The target is a bacterial protein containing a cyclophilin TM1367-like domain. The site considered here is a patch of strands and loops bordered by short helical segments, and the binder is an antibody Fv with a heavy chain (HC) and a light chain (LC). All structures and changes in binding described below come from computation, and none has been measured at the bench.

Target sequence: MKTITMTTGAQTFEIELYDNPSAKALRQALPMDLSMSRWGGEYYGSISRRIPVHSEMTSWFKEGEVALWPDGNAFCIFFGPTPVSTDSRPKMASPGVPLGRIVRGSLEDLDAMGGSIRLTLT

Starting Fv: VH: QVQLQQWGAGLLKPSETLSLTCGVYGESLRLYKWSWVRQPPGKRLEWIGEIDYSGRTSYHPSLKSRVTISLDMSKNQFSLNLTSVTAADTAVYFCARIGPFFGQYMDPWGQGTLVTVSS VL: DIQMTQSPSFVSASVGDRVTITCRASQGIDDLLAWYQQKPGKAPKLVIYAASRLQSGVPSRFSGSGSGTEFTLTISSLQPEDFATYYCQHNFEGSSFGQGTKLEIK

Here is the predicted structure of the unmutated complex.
């Protein structure tokens, strides 16, 4: 079990990382602080360290999933459909690597947050 | 090629409501956020606020009580209302597109509308 | 609130000179900084985004650097069309602009 903590404001989330090389590389780069921007049902923020892409990619994600967006070297959090979604599922702007899922914390609290947030991964 | 064109009344009396509209041509409002910025004569640019495709807004704290930004998806337009204007609201007003990737930067901008609030 | 301070306020320079403009943020903003060029009577035009990325269509003599709180815009060889006012802008949770740097030809 590989679990990391995400905090933003007064809210704390637990993320269970998948067993893949990109998720491992992310965990090894912790701790990190990220400035996140909102895009529909998604927050994304550029990672200062390069995270290698070693895993199969997909464009469709589930609510509560976190992912790497290679085009921006960005950490992404999904909690609803994005502007490119064609149904209720989150869709990334271009293919990305699934990194894990939120197993503790409220997605409604994420959805209630504003256009920008600061978060810490530990 | 995307273009922003803006229109609205440029001369107001104190206490009136400033109302401007920005038309977006060449792309949908959906992928981006949309913003209003103003520039008083000889002064720096001042962000007023922004709106995303779902109607979520954020406003400058000093203007929050008087400002409303609205979006009309069917006309591919967004608008600015600023109530209870005074001479301090005299400025050139710009609309702008905020890109969603690599940060949130303003490109393109509308042509600007001078709004003068007379005494 | 994150405040942006530019220096210098004015630059007088000749065609061909190298010009550097500095922007300081009151708090760390990572690379969330843009530079705009504005000519009299015109809307601003994006030059640099994400601190160092050159906007499409902008000449390669423009470059940006910095992260955190200190940022620079550099024009490596000044051209007549570069006379304008330059603004930096942070784009995290709202936005604010620096006071501007007016670049004049000598």
């Amino acid at each position: 079990m590989k679990t990391i903590t995400m905090t933003t404001g007064a809210q704390t989330f637990e993320i269970e990382l998948y067993d893949n090389p990109s998720a491992k590389a992310l965990r090894q780069a912790l701790p990190m602080d990220l400035s996140m921007s909102r895009w529909g049902g998604e927050y994304y923020g550029s990672i200062s360290r390069r995270i290698p892409v070693h895993s199969e990619m997909t464009s469709w994600f589930k609510e509560g999933e976190v992912a790497l967006w290679p085009d921006g070297n960005a950490f992404c959090i999904f909690f609803g459909p994005t502007p490119v979604s064609t149904d209720s599922r989150p869709k990334m702007a271009s293919p990305g690597v699934p990194l894990g899922r939120i197993v503790r914390g409220s997605l409604e609290d994420l959805d209630a947050m504003g256009g920008s947030i600061r978060l810490t991964l530990t | 090629q995307v273009q922003l064109q803006q229109w609205g009344a440029g001369l107001l009396k104190p206490s009136e409501t400033l109302s401007l509209t920005c038309g977006v041509y060449g792309e949908s409002l959906r992928l981006y956020k949309w913003s209003w910025v103003r520039q008083p004569p000889g002064k720096r640019l001042e962000w007023i606020g922004e709106i995303d495709y779902s109607g979520r807004t954020s406003y400058h704290p000093s203007l929050k009580s008087r400002v409303t930004i609205s979006l009309d998806m069917s006309k591919n337009q967004f608008s600015l209302n600023l109530t209870s204007v005074t001479a301090a609201d005299t400025a050139v007003y710009f609309c702008a597109r905020i890109g969603p990737f690599f940060g949130q930067y303003m490109d393109p901008w509308g042509q600007g509308t001078l709004v003068t609030v007379s005494s | 609130d994150i405040q942006m301070t530019q220096s210098p306020s004015f630059v007088s320079a000749s065609v061909g000179d190298r010009v550097t403009i500095t922007c300081r943020a009151s708090q760390g903003i990572d690379d969330l900084l843009a530079w705009y060029q504005q000519k009299p009577g015109k809307a601003p035009k994006l030059v640099i985004y994400a601190a160092s990325r050159l906007q499409s269509g902008v000449p390669s003599r423009f470059s940006g650097s910095g992260s955190g709180t200190e940022f620079t815009l550099t024009i490596s060889s000044l051209q007549p069309e570069d006379f304008a006012t330059y603004y930096c802008q942070h784009n995290f949770e709202g936005s604010s602009f620096g006071q501007g740097t007016k670049l004049e030809i000598k």

Numbering runs sequentially along each chain and follows no antibody scheme. Binder residues carry the prefix HC or LC, and unprefixed residues belong to the target. Each round is compared with the parent sequence, meaning the best design up to that point.

The first round combines HC Y53G with LC L32W. HC Tyr53, in CDR-H2, rests against Pro83, while LC Leu32, in CDR-L1, only grazes Ser35. Under this pair, predicted affinity moves sharply downward, and the parent stays. The variant has no reliable bound arrangement from which to read contacts. Glycine may strip away a useful ring-against-proline contact, or tryptophan may crowd the target's strand.

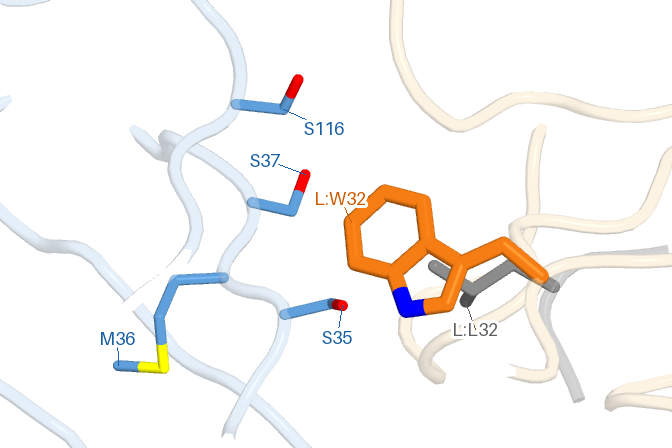
LC L32W beside Ser35, Met36, Ser37 and Ser116, with the old side chain gray, the new one orange and target residues blue. The close-ups each come from a single predicted structure, whose polar contacts are dashed; the text follows the consensus of the predictions, so the two can differ.

Round two tries HC L29F/G99V with LC E93L. Neither HC position touches the target consistently, and LC Glu93, in CDR-L3, hydrogen-bonds to Ser116 through its backbone. Introduced into the parent sequence, these changes produce a predicted gain in binding, and all are carried forward. LC Leu93 keeps the backbone bond and also packs against Ser116, while HC Gln104 acquires a hydrogen bond to Ser37. Leucine may suit this strand better than a carboxylate, but the HC changes, though still without steady contact, could contribute by shaping their loops.

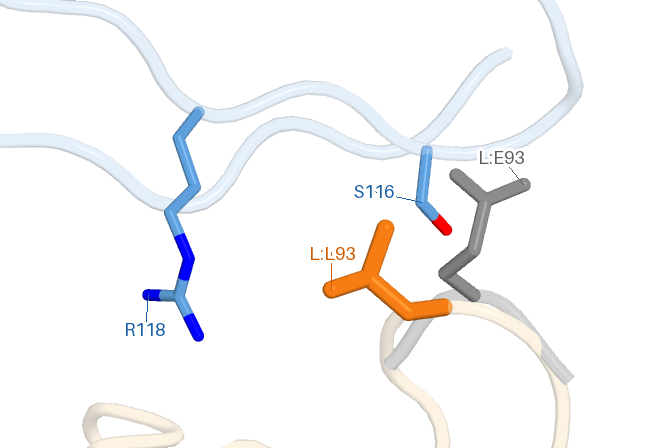
LC E93L with Ser116 and Arg118.

Round three makes HC F102Y, at a CDR-H3 position that lies against Trp69, Asp71 and Gly72. Under this variant, interaction with the target is expected to be essentially unaffected, so phenylalanine remains. Tyrosine meets the same residues, which suggests that the shared ring does the work and the hydroxyl finds no useful partner.

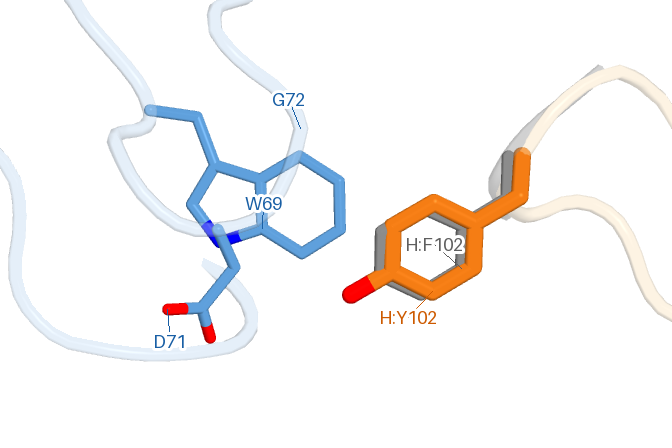
HC F102Y with Trp69, Asp71 and Gly72.

In round four, HC R30A/Y53G alters two neighbours of Pro83: HC Arg30, in CDR-H1, hydrogen-bonds to its backbone, and HC Tyr53 packs against it. With these changes on the binder, computed binding is far down against the parent, which is retained. No dependable complex emerges. Shortening both side chains plausibly releases this target loop, although their separate shares are unknown.

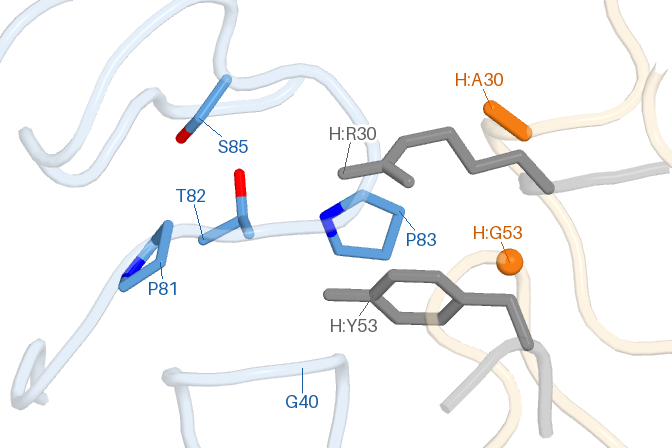
HC R30A/Y53G with Gly40, Pro81, Thr82, Pro83 and Ser85.

Round five joins HC L31Q/P100A to LC L32P. HC Leu31 packs on Pro83 and makes a backbone hydrogen bond to Trp39. HC Pro100, in CDR-H3, lies against Trp39 and bonds through its backbone to Tyr44, and LC Leu32 brushes Ser35. Predicted affinity moves steeply downward under this combination, and it is dropped. The Fv cannot be placed with confidence. Nonpolar packing around Trp39 and Pro83 may suffer, and removing one proline while adding another could reshape both loops.

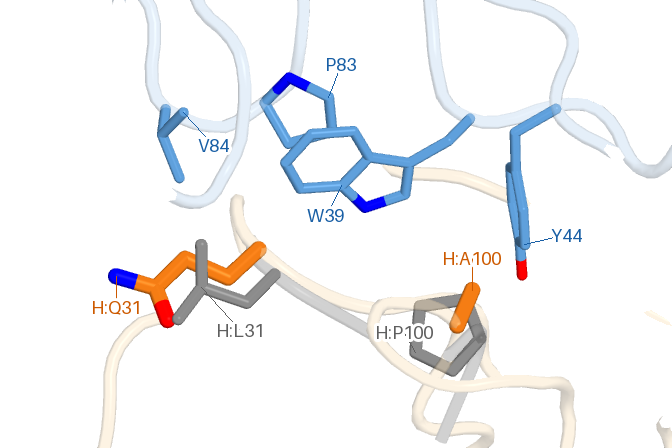
HC L31Q/P100A with Trp39, Tyr44, Pro83 and Val84.

Round six pairs HC F102N with LC F92W. HC Phe102 contacts Trp69, Asp71 and Gly72, while LC Phe92, in CDR-L3, spans Ser35, Ser116, Ile117 and Arg118. Introduced into the parent, the pair produces a large predicted loss in binding and is discarded. How the variant would sit is uncertain. Asparagine lacks the ring common to phenylalanine and tyrosine, and tryptophan may be too large for the space between the strands; either could be responsible.

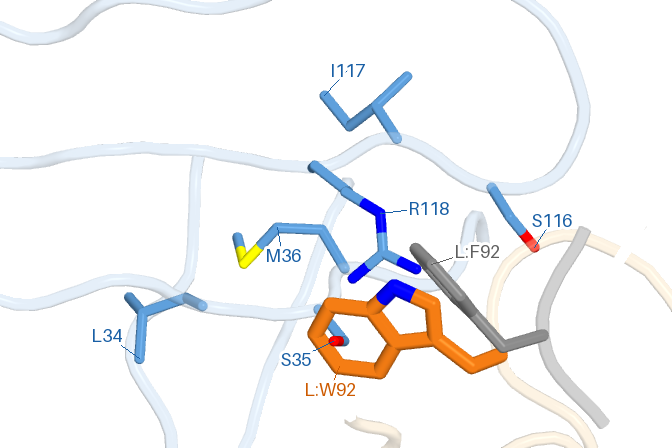
LC F92W, laid onto the parent's pose, with Ser35, Met36, Ser116, Ile117 and Arg118.

Round seven introduces HC S28P and LC D30S. HC Ser28 has no steady target contact, whereas LC Asp30, in CDR-L1, packs on Ser35 and hydrogen-bonds to its side chain and backbone. Under this variant, interaction is predicted to be favoured, and it becomes the parent sequence. HC Pro28 makes no steady contact either, and LC Ser30 only skims Ser35 and Ser46, so the contacts do not explain the gain. Proline might stiffen CDR-H1, or serine might avoid the cost of partly burying a charge.

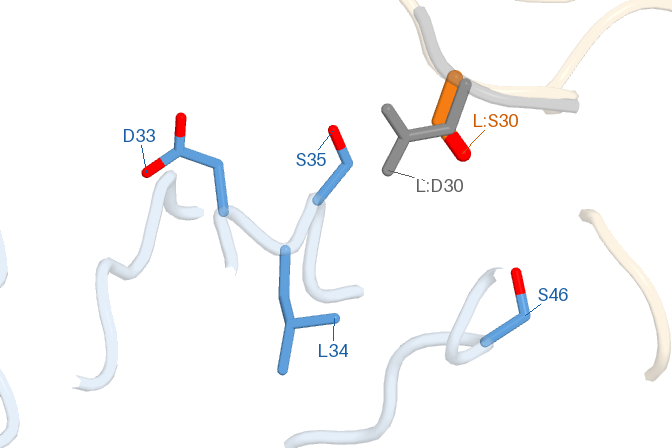
LC D30S with Asp33, Leu34, Ser35 and Ser46.

Round eight tests HC P100Y with LC F92T. HC Pro100 contacts Trp39 and Tyr44, and LC Phe92 covers Ser35 and Ser116 to Arg118. With this pair on the binder, modelled binding is far below that of the parent, which stands. No credible binding geometry results. Tyrosine may not fit where the compact proline does, and threonine probably cannot cover the surface that a phenyl ring reaches.

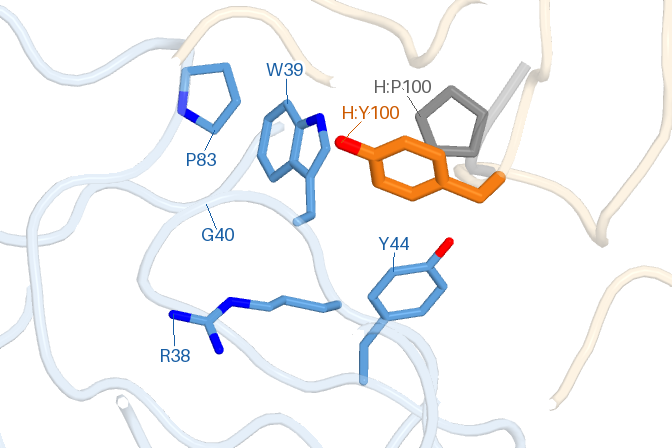
HC P100Y, laid onto the parent's pose, with Arg38, Trp39, Gly40, Tyr44 and Pro83.

Round nine applies HC Y53K/R56K/F102W. HC Tyr53 rests on Pro83, HC Arg56 in CDR-H2 packs against Arg38 despite their like charges, and HC Phe102 meets Trp69, Asp71 and Gly72. Under these changes, computed affinity moves strongly downward, and none is kept. The bound position is again unresolved. Lysine offers neither the flat ring of tyrosine nor the stackable guanidinium of arginine, and tryptophan adds bulk, so several causes are possible.

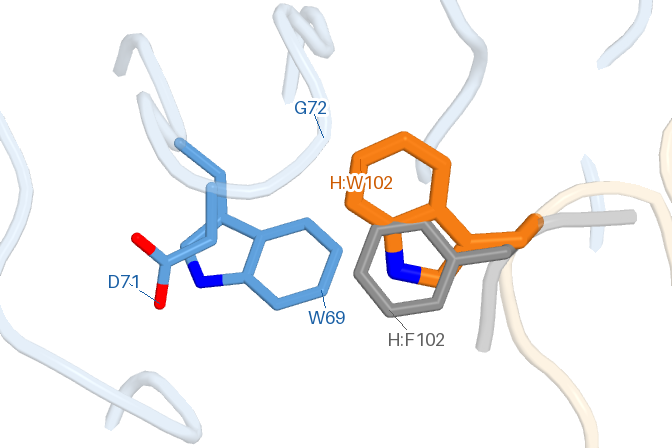
HC F102W, laid onto the parent's pose, with Trp69, Asp71 and Gly72.

Round ten makes HC Q104N, shortening a CDR-H3 side chain that hydrogen-bonds to Ser37. Introduced into the parent sequence, it produces a predicted gain in binding and is adopted. HC Asn104 bonds to both Ser37 and Tyr44. The backbone bond to Tyr44 passes from HC Pro100 to HC Phe101, which now also packs on that ring, and HC Leu31 settles against Pro83. This change is isolated, so the gain belongs to it; the shorter amide probably lets the loop seat more closely around Tyr44.

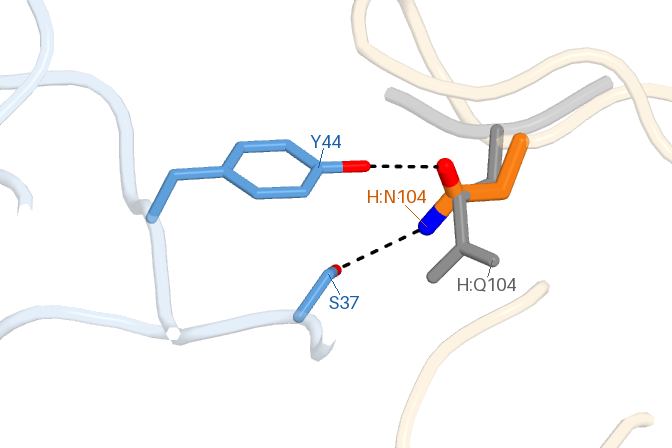
HC Q104N with Ser37 and Tyr44.

In round eleven, HC Y53R/P100D replaces the residues that pack on Pro83 and Trp39, respectively. Interaction under this variant is predicted to be heavily disfavoured, and the parent is kept. No trustworthy arrangement is obtained. Both changes bring charge to largely nonpolar surfaces, where the cost of shedding water may go unrepaid.

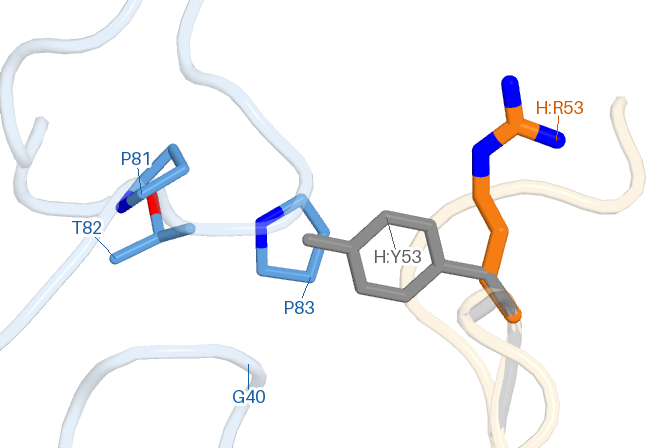
HC Y53R, laid onto the parent's pose, with Gly40, Pro81, Thr82 and Pro83.

Round twelve examines LC L93Y, where leucine packs on Ser116 and bonds to it through the backbone. With tyrosine on the binder, predicted binding is about level with the parent, and leucine stays. LC Tyr93 preserves those contacts, extends over Ile117 and Arg118, and hydrogen-bonds to the Arg118 backbone. The added contacts bring no evident benefit. Glutamate, leucine and tyrosine all keep the backbone bond, suggesting a position that accommodates varied side chains.

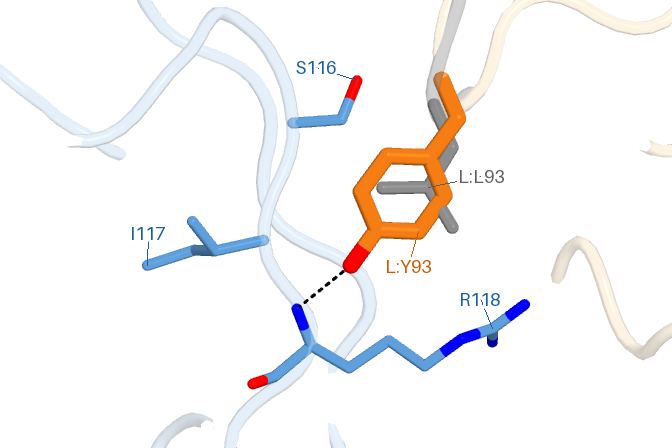
LC L93Y with Ser116, Ile117 and Arg118.

Round thirteen combines HC P100K/F101A with LC N91Y. HC Pro100 lies on Trp39, and HC Phe101 nestles among Trp39, Tyr44, Trp69 and Ala93, with a backbone bond to Tyr44. LC Asn91, in CDR-L3, hardly reaches Ser116. Under this set, expected affinity moves far downward, and the parent is unchanged. The complex has no well-defined geometry. Alanine would leave the aromatic pocket largely empty, though the lysine or the bulkier tyrosine could also interfere.

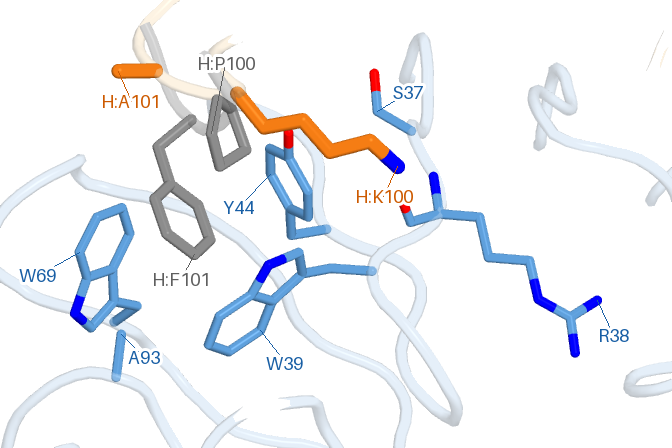
HC P100K/F101A, laid onto the parent's pose, with Ser37, Arg38, Trp39, Tyr44, Trp69 and Ala93.

Round fourteen tries HC F101V/F102Q with LC G28A. HC Phe101 occupies that same pocket, HC Phe102 now packs only on Trp69, and LC Gly28, in CDR-L1, makes a backbone bond to Arg118. Introduced into the parent, these changes produce a large predicted loss in binding and are set aside. HC Val101 still touches Trp39 and Trp69 but loses Ala93 and Tyr44, whose backbone partner reverts to HC Pro100. HC Gln102 has no steady contact, while LC Ala28 retains its bond. The missing aromatic rings are therefore the likeliest cause.

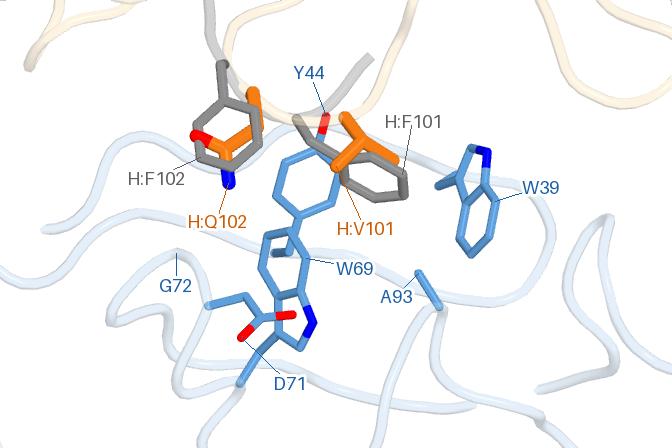
HC F101V/F102Q with Trp39, Tyr44, Trp69, Asp71, Gly72 and Ala93.

Round fifteen makes HC Y53S/R56Y/F101W. HC Tyr53 packs on Pro83 and HC Phe101 fills the aromatic pocket. HC Arg56 lies against Arg38 and here also engages Asp111 through a salt bridge and a bond to its backbone. Under this variant, interaction is predicted to be strongly disfavoured, so the parent remains. The Fv shifts, leaving HC Ser53 scarcely touching Pro83 and HC Trp101 touching only Trp69. HC Tyr56 loses Asp111 but packs on Arg38, Gly114 and Gly115 and bonds to the backbone from Met113 to Gly115. HC Lys33 gains contact with Trp39, and HC Asp52 with Gly40 and Pro83, while HC Leu31, HC Pro100 and HC Phe102 lose their packing. The new contacts apparently cannot replace the original nonpolar fit, which an oversized ring at HC 101 may help to disrupt.

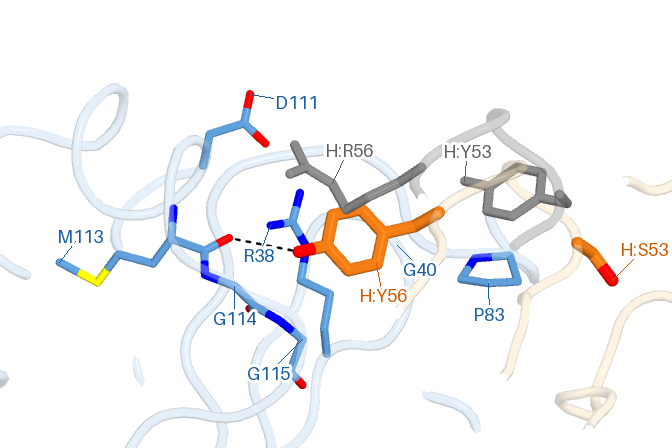
HC Y53S/R56Y with Arg38, Gly40, Pro83, Asp111, Met113, Gly114 and Gly115.

The best design overall is that of round ten, carrying HC S28P/L29F/G99V/Q104N and LC D30S/E93L. Its interface is modelled with confidence, and its predicted binding is far better than that of the starting Fv.

Final Fv: VH: QVQLQQWGAGLLKPSETLSLTCGVYGEPFRLYKWSWVRQPPGKRLEWIGEIDYSGRTSYHPSLKSRVTISLDMSKNQFSLNLTSVTAADTAVYFCARIVPFFGNYMDPWGQGTLVTVSS VL: DIQMTQSPSFVSASVGDRVTITCRASQGISDLLAWYQQKPGKAPKLVIYAASRLQSGVPSRFSGSGSGTEFTLTISSLQPEDFATYYCQHNFLGSSFGQGTKLEIK

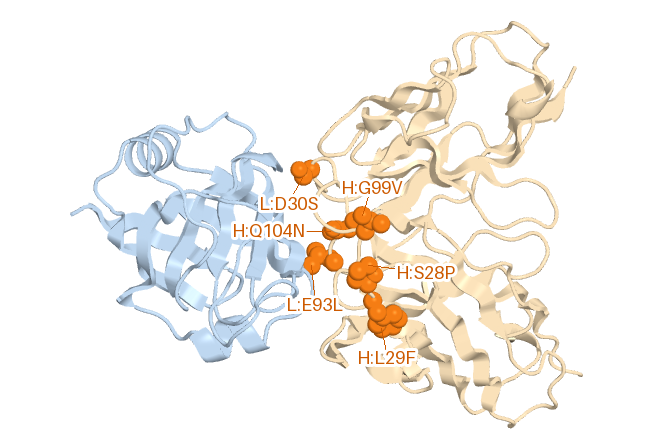
The final complex, with the target pale blue, the binder pale orange and side chains that differ from the start as orange spheres.

The predictions favour a binder built around the target's aromatic cluster. This means phenylalanine at HC 101 among Trp39, Tyr44, Trp69 and Ala93, proline at HC 100 against Trp39, and phenylalanine or tyrosine at HC 102 against Trp69. The clearest single preference is for the short amide of HC Asn104, which links Ser37 and Tyr44. On one flank, HC Tyr53 and HC Leu31 supply packing surfaces for Pro83, HC Arg30 bonds to its backbone, and HC Arg56 pairs with Asp111. On the other, LC Phe92 lays a phenyl ring across the strands, leucine or tyrosine at LC 93 meets Ser116, and LC Gln27 and LC Gly28 hydrogen-bond to Arg118.

The predictions argue against shrinking or charging HC Tyr53, replacing HC Pro100, removing the rings at HC 101, HC 102 or LC 92, or enlarging them to tryptophan. These cautions come from combined changes, so they identify risks without establishing individual causes. Extra contacts at the LC edge are not necessarily rewarded, and the modelled designs fare best when the central packing is preserved and the residues around it are adjusted.